Fitting a minibinder to a DUF4375 domain-containing protein

This site posed a problem of mixed chemistry: aromatic rings, which suit greasy partners, lay among charged and amide side chains, which are costly to bury without a polar partner. The target was a DUF4375 domain-containing protein from Weeksellaceae, and the binder was a helical protein of 89 residues.

Target sequence: MNNQELIEKTYLEATKGIKEDWFFSDIPYWYSYVVNLSKHLQVTYLTVVLENQVLNGGFHQYFANSYGQFAKETIDALIEIGAFKNQIS

Starting binder: SPQAEIIVIGAMLGVREIVLQIVQENPDDGKEELEKRVVKAVERVKKKNGYSDEEAEELKKDGLKTLDKLLENPESAFEAIFANFPAAQ

Predicted structure:
Amino acid sequence: MNNQELIEKTYLEATKGIKEDWFFSDIPYWYSYVVNLSKHLQVTYLTVVLENQVLNGGFHQYFANSYGQFAKETIDALIEIGAFKNQIS
Amino acid sequence: SPQAEIIVIGAMLGVREIVLQIVQENPDDGKEELEKRVVKAVERVKKKNGYSDEEAEELKKDGLKTLDKLLENPESAFEAIFANFPAAQ
């Protein structure tokens, strides 16, 4: 299994506990679920979400789809994988 | 308009993730039941974000197409969600 296939599989695993109604709820069930994921699931979910939303629609789209609620955890995830040290063109 | 098209494209990404959760949450539903759930979810997205009838119709078409892809090949769910966008690395 290559790294892309592992990332895709891990992302899908992370989504299995999310409920459709959470996208419309004023209670932060979605936030609470994501921050309680095991570290490898959380890091993968947040980085896939960031890349998909930002690269295709910019930061406006990331916030419009409510992914901005994870901004702090997303920064922490990038630090965990060393993205700030290894993101040199 | 170009601005309306950008907003609809971004909303499609959000709707596609909602469709994923509809399918994962309802494994015993048939296609017709799942289609009804997708249509209902798009109406909730329309209401929450104030989309026009025309914008909501485009969201519905894309959501139902995403549903068809997920049902046709469940093992390729990642591609069904992100087919027109770069995958996360």

Every structure and binding outcome here was computed, and none was measured. Mutations were made only in the binder, and each mutant was compared with the parent, the best design up to that point.

The first mutant, I18F, enlarged a helix 1 isoleucine that rested against target E20, F23 and F24. It underperformed in silico. No reliable complex emerged, so the cause could only be inferred: a rigid ring may have been too bulky for the space.

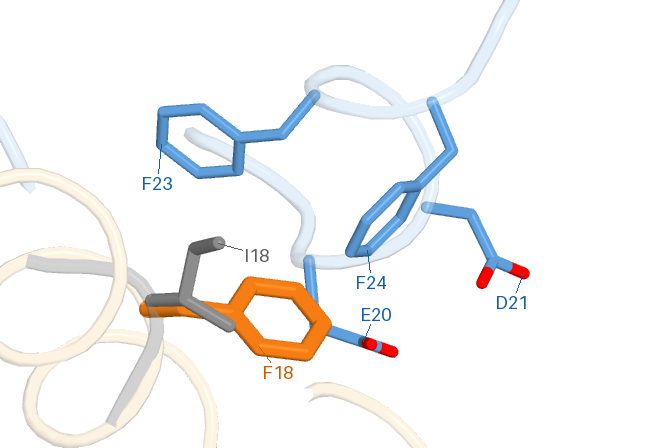
Binder I18F near target E20, F23 and F24, with the old side chain gray, the new one orange and target residues blue. Here and below, any dashes link polar atoms that lie close in one sampled model; a bond that most other predictions lack is treated as absent in the text.

E25K came paired with V45S. Binder E25 touched target K19 and hydrogen-bonded to the backbone of target E20, close to that residue's like charge, while V45 in helix 2 met target F24. The pair was predicted to bind worse, with no dependable placement. Either the charge reversal or the loss of a greasy contact could have been responsible.

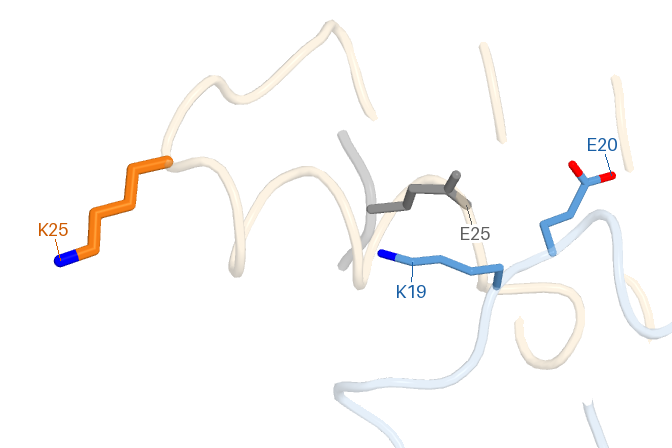
Binder E25K beside target K19 and E20.

K48R altered a helix 2 lysine that hydrogen-bonded to the backbone of target F23. Although it kept the charge, this mutant underperformed in silico. Its position was uncertain, but arginine's broad, flat tip perhaps fitted less well than a compact amine.

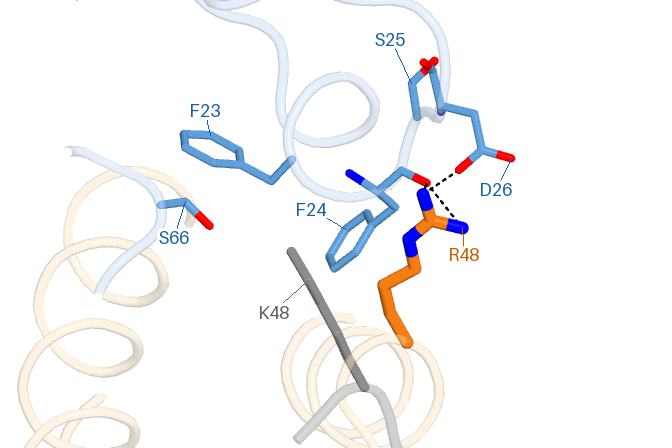
Binder K48R near target F23, F24 and S66.

Next came G10L with L20G, both in helix 1. The binder's G10 made a backbone hydrogen bond to target N65, and its L20 leaned on target T15. Predicted binding was worse, and the model settled on no clear arrangement. Leucine may have crowded position 10, or glycine may have loosened the helix.

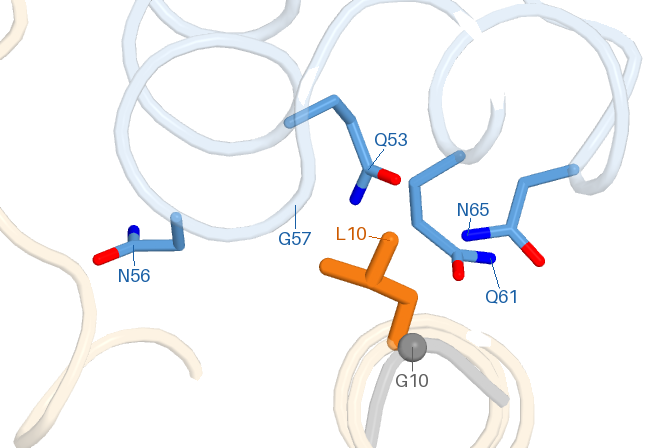
Binder G10L near target Q53, Q61 and N65.

E17M and F78H replaced a glutamate hydrogen-bonded to target Y67 and a helix 4 ring lying against target E8, Y11 and V48. This mutant underperformed the parent in silico and could not be placed reliably. Methionine is a poor partner for a tyrosine hydroxyl and histidine is more polar than phenylalanine, so both were plausible causes.

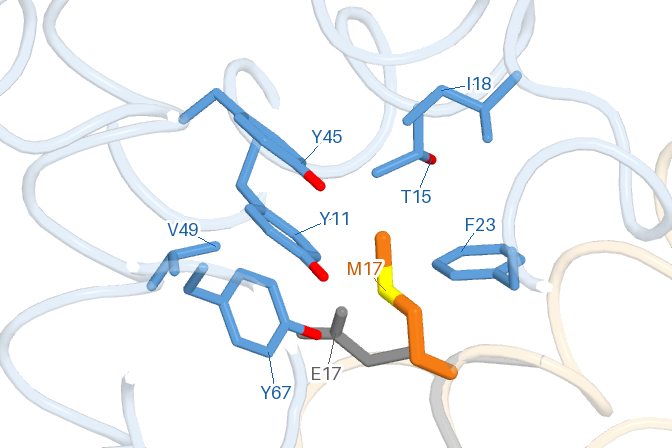
Binder E17M among target Y11, F23, Y45 and Y67.

E25K was then made alone, changing the glutamate beside target K19 and E20. It was predicted to bind worse, again without a trustworthy complex. Removing the apparent repulsion from E20 was not enough, perhaps because the lysine lost the backbone hydrogen bond and faced a like charge in K19.

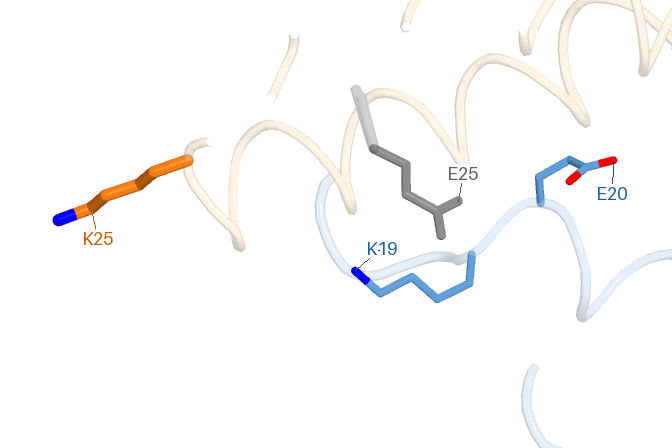
Binder E25K with target K19 and E20.

A11Q and A77W enlarged two binder alanines, the first grazing target Q61 and N65 and the second touching target L12. In silico, the mutant underperformed. The model gave no firm geometry, though either position may have lacked room.

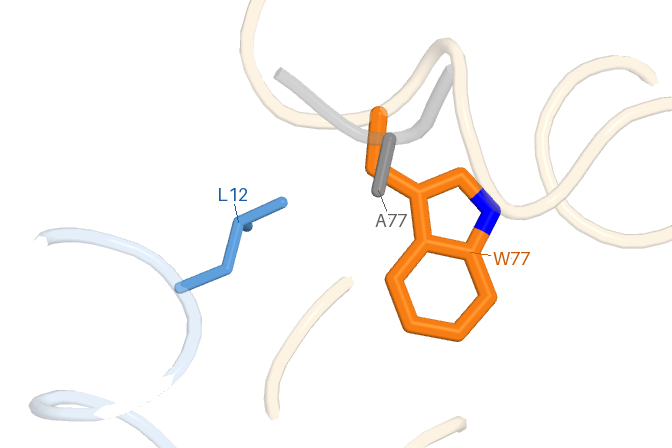
Binder A77W next to target L12.

R44E reversed the charge of a helix 2 arginine that formed salt bridges with target E20 and D21 and lay against target F24. The prediction was for worse binding, with no convincing pose. An acid facing acids had probably turned attraction into repulsion.

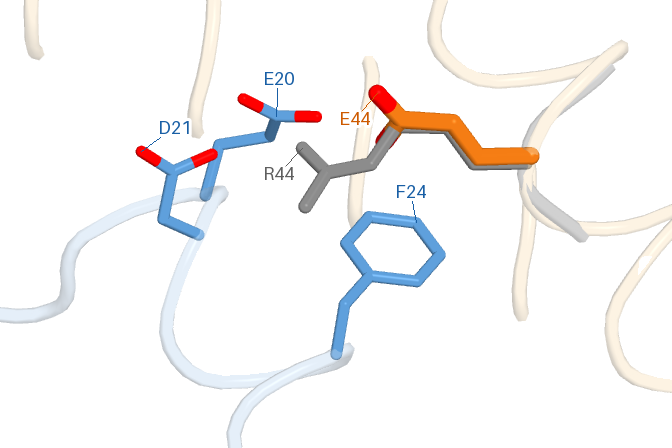
Binder R44E near target E20, D21 and F24.

F85Y added a hydroxyl to a binder loop residue that touched target N56. It outperformed the parent in silico and replaced it. Y85 kept the same contact, while elsewhere binder Q21 gained a hydrogen bond to the backbone of target T15 and binder R44 lost its salt bridge to target E20. A hydroxyl could suit the nearby amides, but the contacts did not clearly explain the gain.

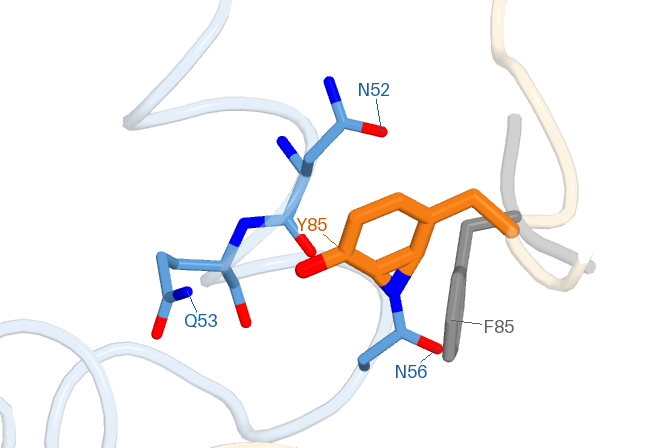
Binder F85Y near target N52, Q53 and N56.

On the new parent, R44S was combined with F78E. R44 had paired with target D21 and touched F24, and F78 had covered target E8, Y11 and V48. This mutant was predicted to bind far worse and had no reliable placement. It removed a salt bridge and put an acid on a largely greasy patch beside E8, and either could have been costly.

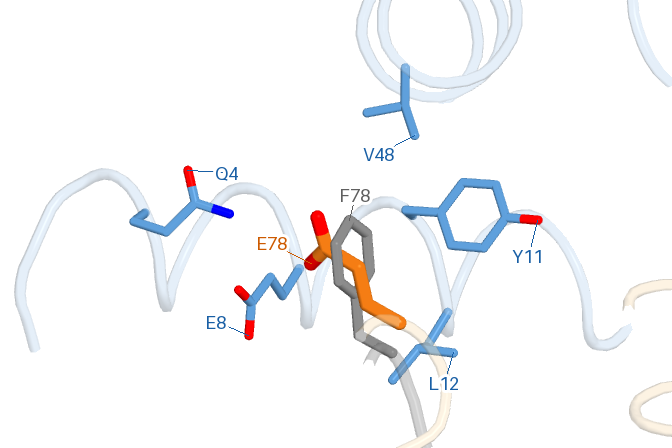
Binder F78E near target E8, Y11 and V48.

E17R arrived with Q89L. In this parent E17 touched target F23 and hydrogen-bonded to target Y45 and Y67, whereas the terminal Q89 had no lasting contact. The mutant underperformed by a wide margin in silico, leaving the complex unresolved. Arginine cannot accept hydrogen bonds as glutamate does, which made it the likelier, though unproven, cause.

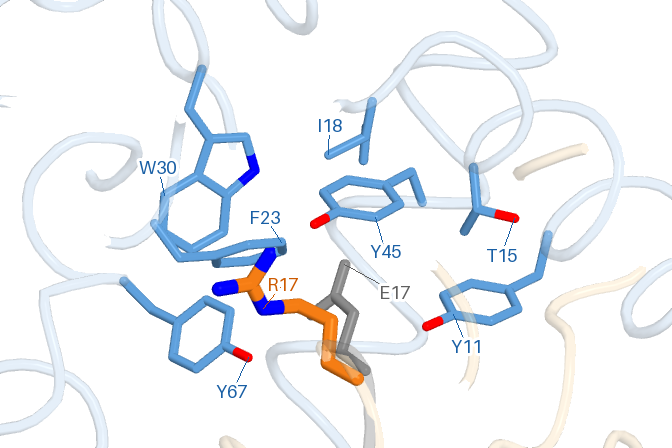
Binder E17R among target F23, Y45 and Y67.

Q21R and E25Q changed neighbouring turns of helix 1. Q21 hydrogen-bonded to the backbone of target T15 and touched target I18, E20 and F23, while E25 still met target K19 and the E20 backbone. Far worse binding was predicted. With no credible complex to inspect, the two effects could not be separated.

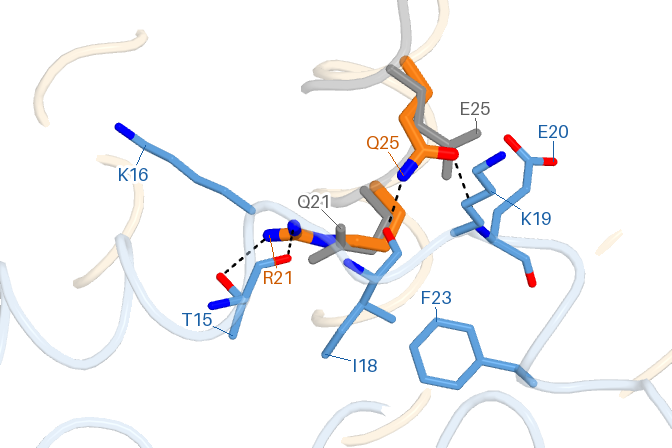
Binder Q21R and E25Q near target T15, I18, K19 and E20.

Another mutant joined Q21R to G10P. Q21 held the contacts just described, and G10 now only brushed target Q53, Q61 and N65. This combination far outperformed the parent in silico and was carried forward. P10 nestled against target Q61, and R21 hydrogen-bonded to the target backbone at T15, K16 and I18 and to the T15 side chain, although binder L20 lost touch with T15. Arginine's several donors probably suited the exposed carbonyls, and proline may have added a compact contact. Neither was tested alone, and the contrast with the preceding mutant suggested that the value of R21 depended on position 10, position 25 or both.

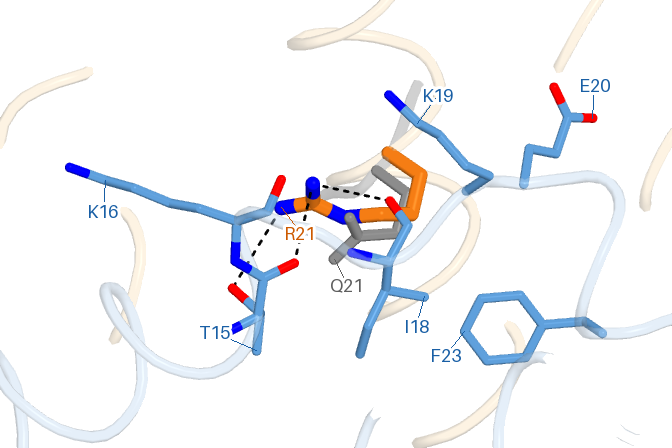
Binder Q21R near target T15, K16, I18 and E20.

I9T was then coupled with Y85F. Binder I9 touched target N56, as did Y85, which by now also hydrogen-bonded to target N52. The mutant was predicted to bind far worse. Neither new residue held a steady contact, binder L13 left target N52, and both L13 and P10 met target Q53. Trimming both side chains may have weakened the hold around N56.

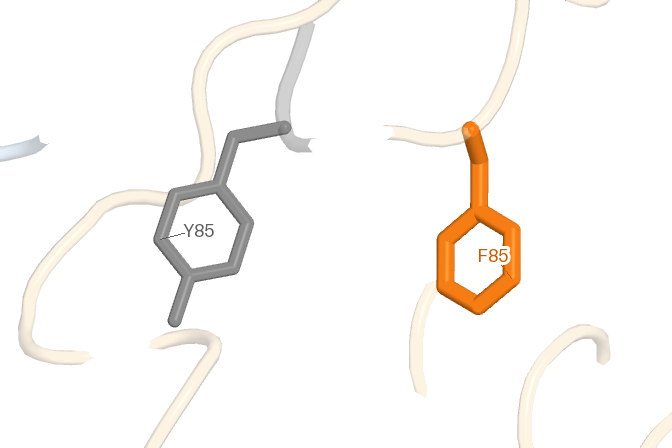
Binder Y85F, with no target residue close enough to be drawn.

G14E was also tried with Y85F. G14 in helix 1 offered only a backbone hydrogen bond to target Y67, and Y85 lay on target N52 and N56, hydrogen-bonding to the former. Predicted to bind better, this mutant became the parent. E14 kept the backbone bond, reached target F23 and Y67, and hydrogen-bonded to target S66, as binder K48 now did too. F85 still touched both asparagines without the hydrogen bond. Glutamate plausibly filled vacant space, though its effect was not isolated.

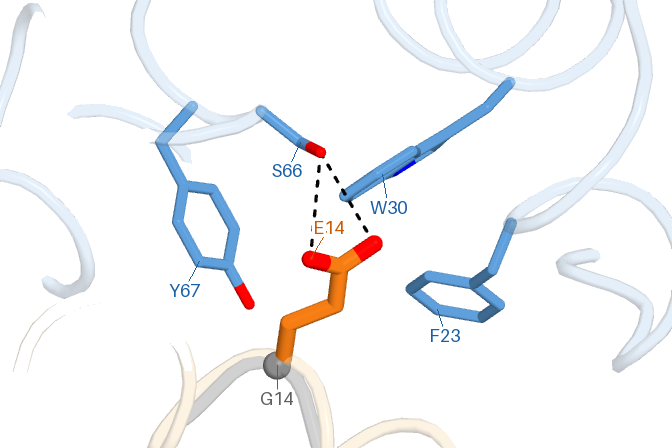
Binder G14E near target F23, S66 and Y67.

V45P and F82V changed the valine against target F24 and a helix 4 ring spanning target Y11, V48 and N52. The mutant underperformed heavily in silico. The binder shifted, P45 met target F23 instead, and V82 reached only Y11. Binder L13 also lost target N52, and binder E17 no longer lay against target F23 and Y67. Proline may have distorted helix 2, and valine was probably too short to replace the ring.

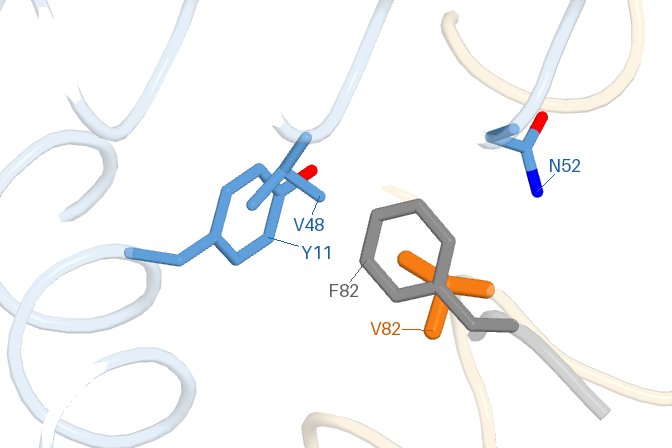
Binder F82V near target Y11, V48 and N52.

I18P and E25G removed the isoleucine against target E20, F23 and F24 and the glutamate beside target K19. Predicted binding was far worse, and no dependable complex formed. Besides sacrificing contacts, proline and glycine in the body of helix 1 could have destabilized it.

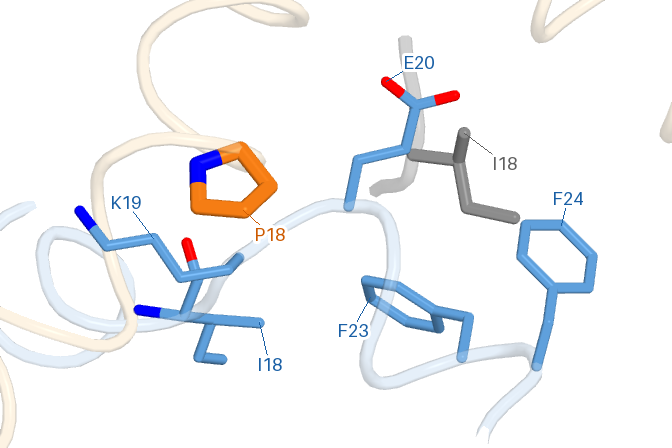
Binder I18P near target E20, F23 and F24.

The best design overall was therefore the G14E, Y85F mutant. It differed from the start by G10P, G14E and Q21R, with position 85 back at phenylalanine. It was predicted to bind far better than the starting design, and its interface was modelled with confidence.

Final binder: SPQAEIIVIPAMLEVREIVLRIVQENPDDGKEELEKRVVKAVERVKKKNGYSDEEAEELKKDGLKTLDKLLENPESAFEAIFANFPAAQ

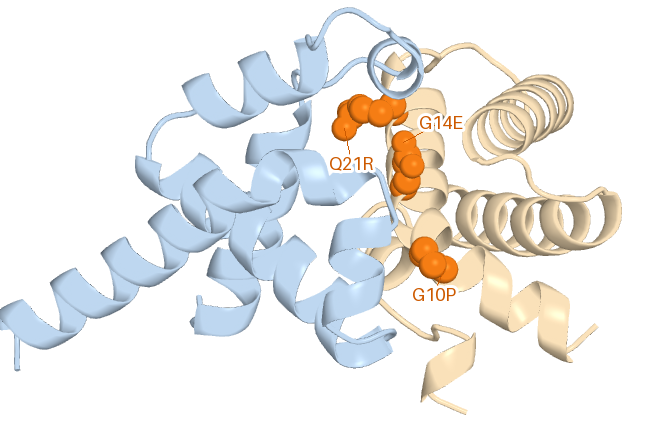
The final complex, with the target pale blue, the binder pale orange and side chains that differ from the start as orange spheres.

For this target, the predictions favored a first helix that mixed greasy and polar contacts. Binder P10 fitted against target Q61, L13 against V49 and N52, and I18 against F23 and F24. Glutamates at binder positions 14 and 17 served the target's S66 and tyrosine hydroxyls, arginine at 21 served the backbone from T15 to I18, and glutamate at 25 sat beside K19. Helix 2 supplied R44 for target D21, V45 for target F24 and K48 for the target's F23 backbone and S66. Binder F78 and F82 covered target Y11 and V48, while I9 and an aromatic ring at 85 met target N56.

The clearest changes to avoid, each tested alone, were phenylalanine at binder position 18, lysine at 25, glutamate at 44 and arginine at 48. Evidence from paired mutations was less direct, but it argued against replacing E17, shrinking I9, swapping the helix 4 rings for small or polar residues, and putting proline or glycine in the middle of a helix.